The target was a polymerase nucleotidyl transferase domain-containing protein from Pseudomonadota.

Target sequence: MPELALERLDMQPQHLALLRELLHQHLPQAEVWAYGSRVNGDGHEASDLDLVVRQPADPKQETPALWEMKEALVESNLPIRVDVVDWAHIPASFHREIERAYVVVQTGSGDA

Starting binder: DRRVLSDSELFRLFKRVKRALWRFLRDRDDDGEEFERWLAEFVREHRPELKELLRFFKQNGVDPFVYELLYRLVELA

Modelled complex:
Amino acid sequence: MPELALERLDMQPQHLALLRELLHQHLPQAEVWAYGSRVNGDGHEASDLDLVVRQPADPKQETPALWEMKEALVESNLPIRVDVVDWAHIPASFHREIERAYVVVQTGSGDA
Amino acid sequence: DRRVLSDSELFRLFKRVKRALWRFLRDRDDDGEEFERWLAEFVREHRPELKELLRFFKQNGVDPFVYELLYRLVELA
């Protein structure tokens, strides 16, 4: 089962809420996955949060305004280092690595 | 003596490189000189793998900023 339940994300609820608010404000239509140590059981409070953003209608399409989102994260009160990559900008072999264990943080507004 | 990295090895190297680049950009701790020395040694030690990763990035659309910064670090070390 490559997609894991949101509860498997090793992150304090108040930090997750802030993250989701920022993601919704800046990238409301993007699908966002968490992966890496906070998802696979190797996380701790100092671990980076690894995020990948996707365009759900066409994953080959890059996500506009990603730099603005990264800036917003740096300037926020979130006490976690967040690393964000665009699904369209990483190779297919890396897609397969991420797909082994991930949590969906935002499904996007793809209903439009 | 060069060997082909597996997808998992490339992915782990990619994550390590991004962490190193992030720390490099934030150059703000009291170990700045020691960090730069470590980074130079890391690049030197892994130069063939990092070049393979760079070629892989170029062929596969990695974030242009990350590619450019890593390229500069590999060429300068």
């Amino acid at each position: 089962m490559p997609e894991l339940a949101l509860e498997r994300l090793d992150m304090q609820p108040q930090h997750l809420a802030l993250l989701r608010e920022l993601l919704h404000q800046h990238l409301p239509q993007a699908e966002v996955w968490a992966y890496g140590s906070r998802v696979n059981g190797d996380g701790h409070e100092a671990s980076d949060l690894d995020l990948v953003v996707r365009q759900p209608a066409d994953p080959k399409q890059e996500t506009p305004a990603l730099w603005e989102m990264k800036e917003a994260l740096v300037e926020s009160n979130l006490p976690i280092r967040v690393d964000v990559v665009d699904w369209a900008h990483i190779p297919a072999s890396f897609h397969r690595e991420i797909e082994r264990a991930y949590v969906v943080v935002q499904t996007g507004s793809g209903d439009a | 003596d060069r060997r082909v990295l597996s997808d998992s090895e490339l992915f782990r190297l990619f994550k390590r490189v991004k962490r190193a680049l992030w720390r490099f950009l934030r150059d703000r701790d009291d170990d700045g000189e020691e960090f730069e020395r470590w980074l130079a040694e890391f690049v030197r030690e892994h130069r063939p793998e990092l070049k393979e990763l760079l070629r892989f990035f170029k062929q596969n659309g990695v974030d242009p900023f990350v590619y450019e910064l890593l390229y500069r670090l590999v060429e300068l070390a």

Every structure and binding effect described here was computed, not measured.

## Trial 1: K18E

The first swap, K18E, gave a predicted gain and became the working design. Binder K18 had formed a salt bridge with target D83. The glutamate still lay against target V85, but now put two negative charges close together. How could that help? One helical turn away, binder K15 picked up the bridge to D83 and a hydrogen bond to target Y35, so perhaps the swap let a better-placed lysine take over.

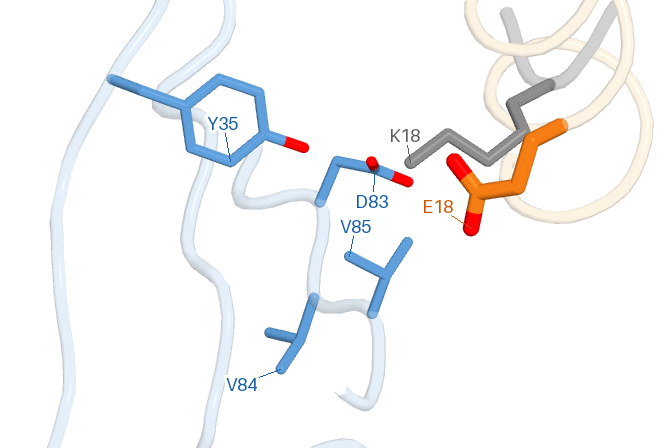
K18E, with the old side chain in gray, the new one in orange, and target Y35, D83, V84 and V85 in blue. In every panel, a dashed line is a polar contact in that particular model; the text counts only contacts that most of the models share.

## Trial 2: L53V and F56I

L53V with F56I ranked lower and was dropped. The shorter V53 lost a faint contact with target F94. Binder I56 still met target P91 and F94, but its neighbor F57 slipped off P91. Both new side chains branch close to the backbone, which may have suited this helix less well.

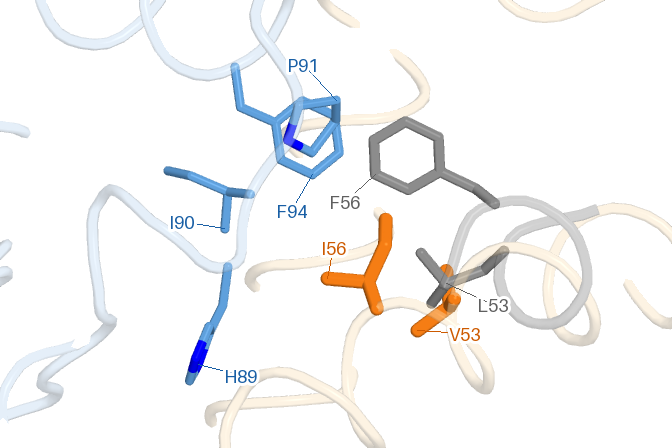
L53V and F56I near target P91 and F94, with the old binder laid onto the new pose.

## Trial 3: D1S

With D1S, predicted binding was essentially unchanged, and the working design stood. Neither residue made lasting contact with the target from this terminal loop.

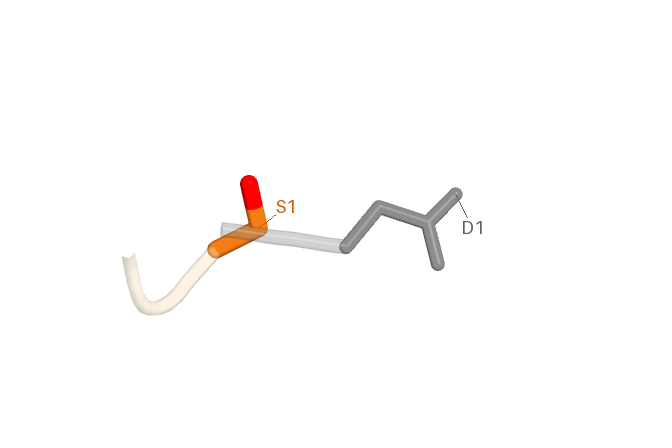
D1S, with no target residue close enough to draw.

## Trial 4: L10I

L10I was disfavored by the calculation, so leucine stayed. Both isomers rested against target F94, and the contacts did not explain the difference. Leucine's shape, or its greater preference for helices, may have mattered.

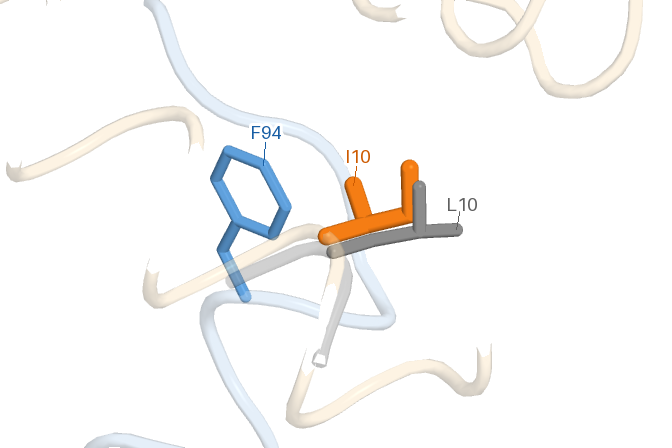
L10I beside target F94.

## Trial 5: S8A and F56L

S8A and F56L together ranked higher, and both were kept. Alanine gave up the serine's hydrogen bond to target E97. Leucine preserved the contacts with target P91 and F94, while binder L53, N60 and V62 settled against target F94, P91 and H89, respectively. A smaller residue at 56 may have let its neighbors close in, though neither swap was tested alone.

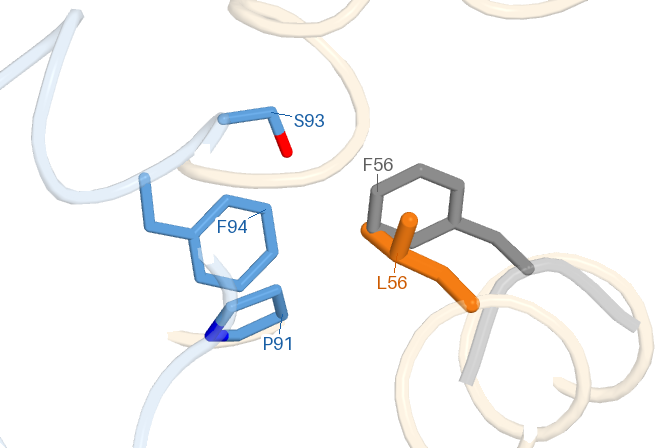
F56L beside target P91, S93 and F94.

## Trial 6: F11I and W22F

Next came F11I with W22F, a large predicted loss that was set aside. Binder F11 had nestled among target Y35, F94, E97 and I98, and binder W22 had lain against target W67 and K70. The variant could not be placed reliably on the target, which left no new contacts to read and no way to divide the blame.

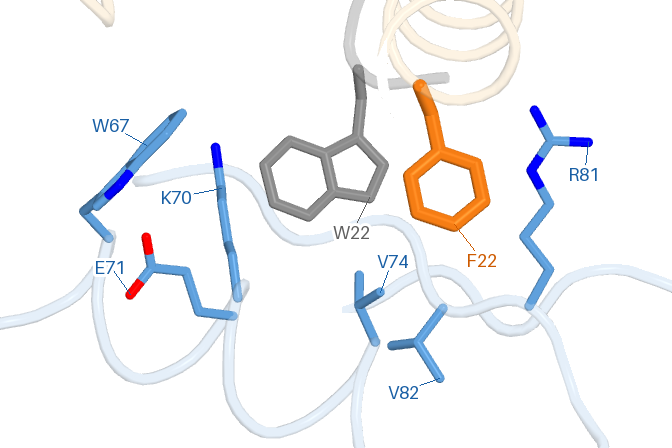
W22F with target residues including W67, K70, E71 and V74.

## Trial 7: R26F and D63P

R26F with D63P ranked about level with the working design and was not adopted. Where the arginine had only grazed target V74, phenylalanine spread across W67, K70 and V74. However, the binder's loop lost its contact from position 63 to target H89, and binder W22 traded target W67 for V82. The gains and losses may have canceled.

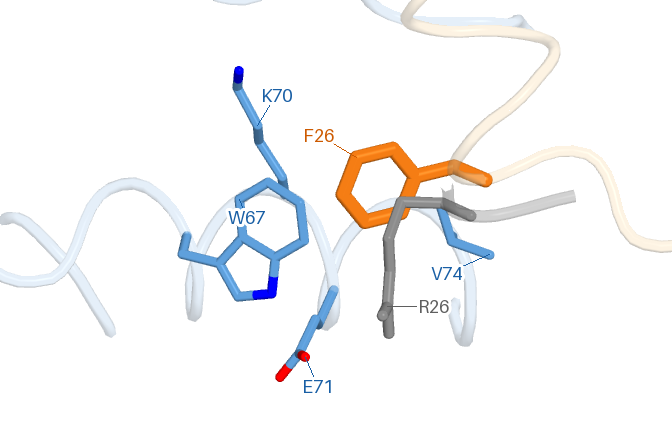
R26F beside target W67, K70, E71 and V74.

## Trial 8: F11L and N60E

Predicted binding improved with F11L and N60E, and both entered the working design. Of the phenylalanine's partners on the target, leucine kept only F94. Binder N60 had simply leaned on target P91, whereas glutamate added hydrogen bonds to the target backbone at A92 and S93, another to the S93 side chain, and a salt bridge to R96.

Backbone NH groups at the start of a helix often lack partners, and a carboxylate suits them well. That plausibly outweighed the lost packing, although the two swaps were not separated.

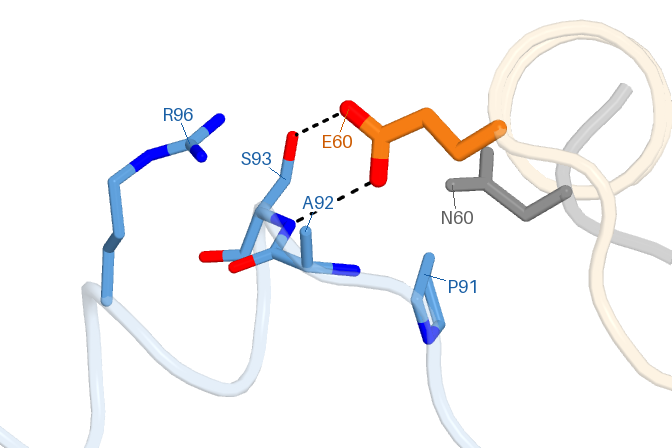
N60E beside target P91, A92, S93 and R96.

## Trial 9: R26E and V66I

The pair R26E and V66I was inferior by the score and went no further. Binder R26 had by now been lying against target W67 and pairing with E71; glutamate replaced that attraction with a like charge. On the binder's second helix, I66 lost the valine's contact with target H89. Either change could have accounted for the result.

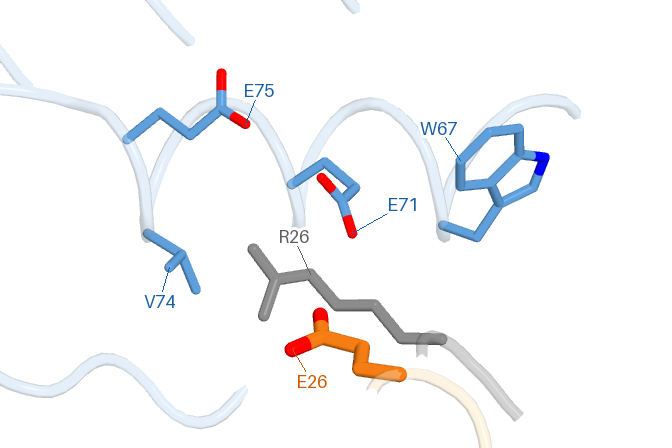
R26E beside target W67, E71, V74 and E75.

## Trial 10: F14I and R19F

F14I with R19F ranked far lower and was discarded. No trustworthy arrangement of the complex emerged. Binder F14 had covered target I90 and F94, and binder R19 had formed salt bridges with target D48 and D83. Removing a ring from a greasy patch and a positive charge from an acidic one may have undone two anchors at once.

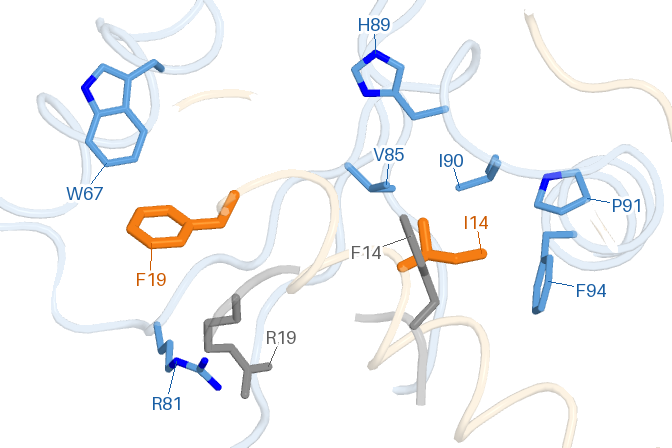
F14I and R19F with target residues including R81, V85, I90 and F94.

## Trial 11: E18S and L56Y

The calculation strongly disfavored E18S with L56Y, so neither was kept. Serine lost the salt bridge that binder E18 had by then formed with target K70. Tyrosine retained the leucine's contacts and made a hydrogen bond to target S93, but binder E60 lost its hydrogen bonds to target A92 and S93. The bulky ring may have displaced a more valuable partner, though the missing salt bridge could also have contributed.

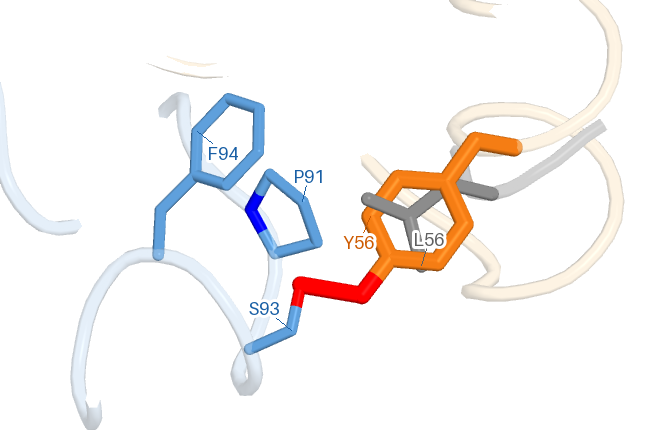
L56Y beside target P91, S93 and F94.

## Trial 12: L11I, F57Y and V62P

Combining L11I, F57Y and V62P sharply reduced predicted binding, and the working design stayed as it was. Between them, the three original residues had covered target H89, P91 and F94. Disturbing that patch from several sides may have been too much, but the modelled complex was too uncertain to show what had happened.

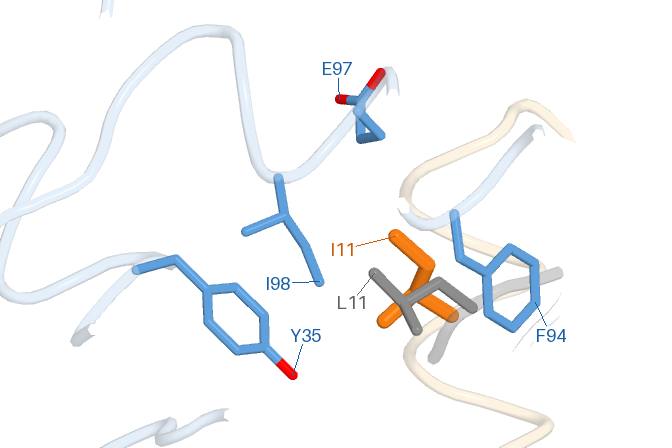
L11I with target Y35, F94, E97 and I98.

## Trial 13: D7I and E52Q

D7I with E52Q was superior by the score and was carried forward. Binder D7 had held its negative charge close to target E97. Isoleucine removed that repulsion and fitted against target S93, F94 and E97. Binder position 52 had no stable contact before or after, making D7I the likelier contributor, though this remained an inference.

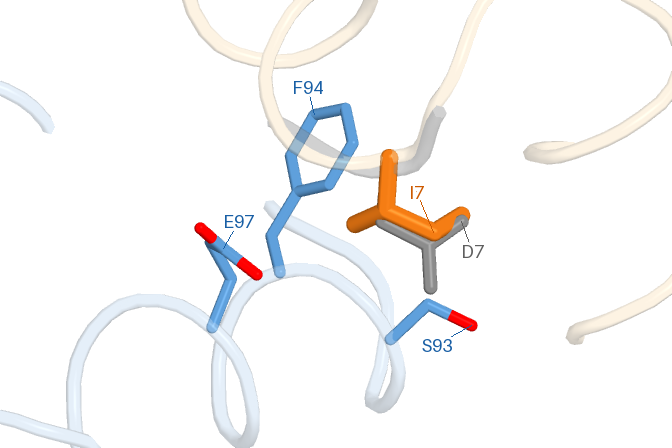
D7I beside target S93, F94 and E97.

## Trial 14: L11I, F14E and L53Q

L11I, F14E and L53Q together brought a large predicted loss and were rejected. All three original residues had touched target F94, and the variant had no dependable placement. Putting a charge and a polar amide against a hydrophobic surface was probably costly. Isoleucine at binder position 11 had now appeared in three steep losses, but never by itself.

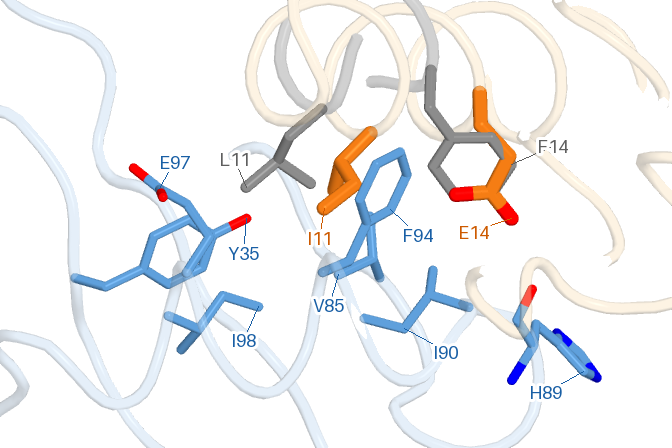
L11I and F14E near target V85, I90 and F94, with the variant laid onto the earlier design's pose.

## Trial 15: K15E and R19P

K15E with R19P ranked much lower and was left behind. Binder K15 had paired with target D50, and binder R19 with target D48 and D83. Glutamate found a hydrogen bond to target Y35 but faced like charges at D50 and D83, while proline made no lasting contact. Further along, binder W22 lost target E71 and V74, and binder L25 lost W67, suggesting that proline had also distorted the helix.

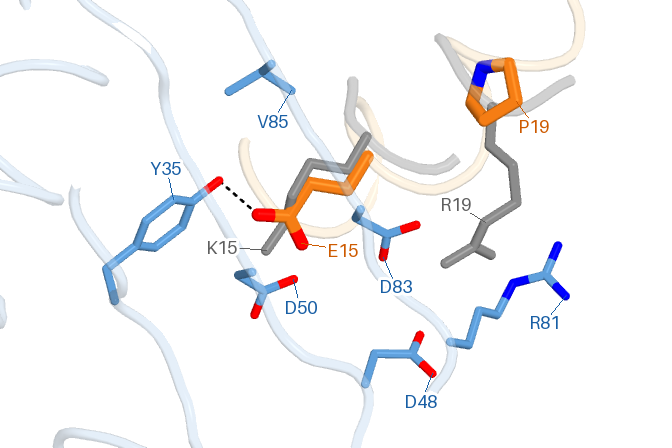
K15E and R19P near target Y35, D48, D50 and D83.

## Trial 16: F14Y, W22F and K51R

The calculation favored F14Y, W22F and K51R, and all three joined the working design. Tyrosine kept the contacts with target V85, I90 and F94. The smaller ring at 22 held target W67, K70 and E71 but lost V74, and position 51 stayed out of steady contact. Binder K15 also came against target D83.

These modest shifts did not clearly explain the predicted gain. They did show that W22F could be tolerated, which cast more suspicion on F11I in trial 6.

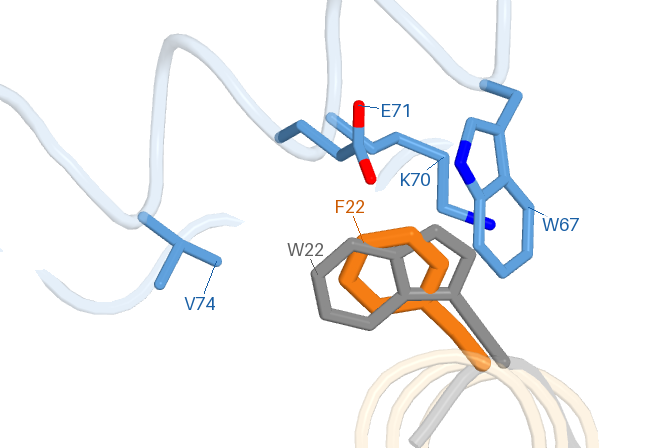
W22F beside target W67, K70, E71 and V74.

## Trial 17: D63N and Y71R

D63N with Y71R left predicted binding about the same, and neither was retained. These binder positions, in the loop and the second helix, had no persistent contact with the target before or after.

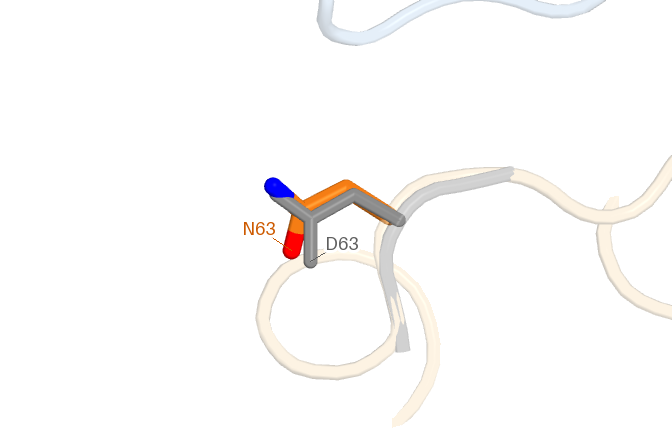
D63N, with no target residue near enough to draw.

## The resulting design

The best design overall came from trial 16 and ranked far higher than the start, with a confidently predicted interface. It carried D7I, S8A, F11L, F14Y, K18E, W22F, K51R, E52Q, F56L and N60E.

Final binder: DRRVLSIAELLRLYKRVERALFRFLRDRDDDGEEFERWLAEFVREHRPELRQLLRLFKQEGVDPFVYELLYRLVELA

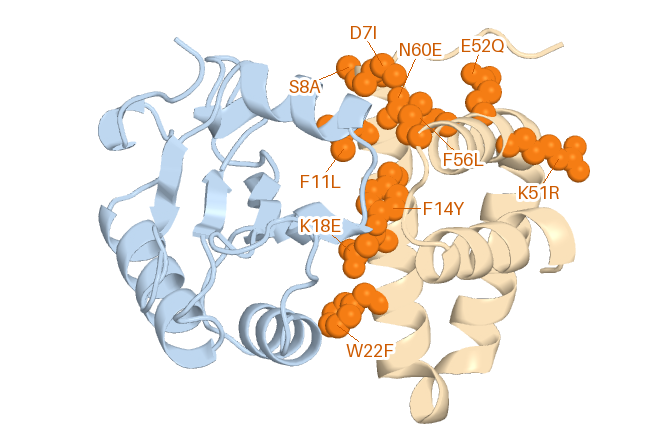
The whole final complex, with the target in pale blue, the binder in pale orange, and side chains that differ from the start as orange spheres.

So what did this target want? The predictions favored a hydrophobic cover over target F94 and nearby I90 and P91, supplied by binder I7, L10, L11, L53, L56, F57 and an aromatic ring at 14. Shape mattered too: isoleucine ranked below leucine at 10, and at 11 or 56 it appeared only in disfavored combinations.

Around that center, the favored designs placed binder E60 against the target backbone at A92 and S93, and positive residues at 15 and 19 opposite target D48, D50 and D83. Binder E18 paired with target K70, while an aromatic residue at 22, together with L25 and R26, covered target W67. Binder V62 and V66 added contacts with target P91 and H89.

The things to avoid emerged mostly from combined swaps, so each was less certain alone. The predictions went against acids at binder positions 14, 15 or 26, losing the arginine at 19, proline within the contact helix, and a tyrosine at 56 that might crowd E60. They favored keeping the hydrophobic cover intact, along with the salt bridges and hydrogen bonds around it.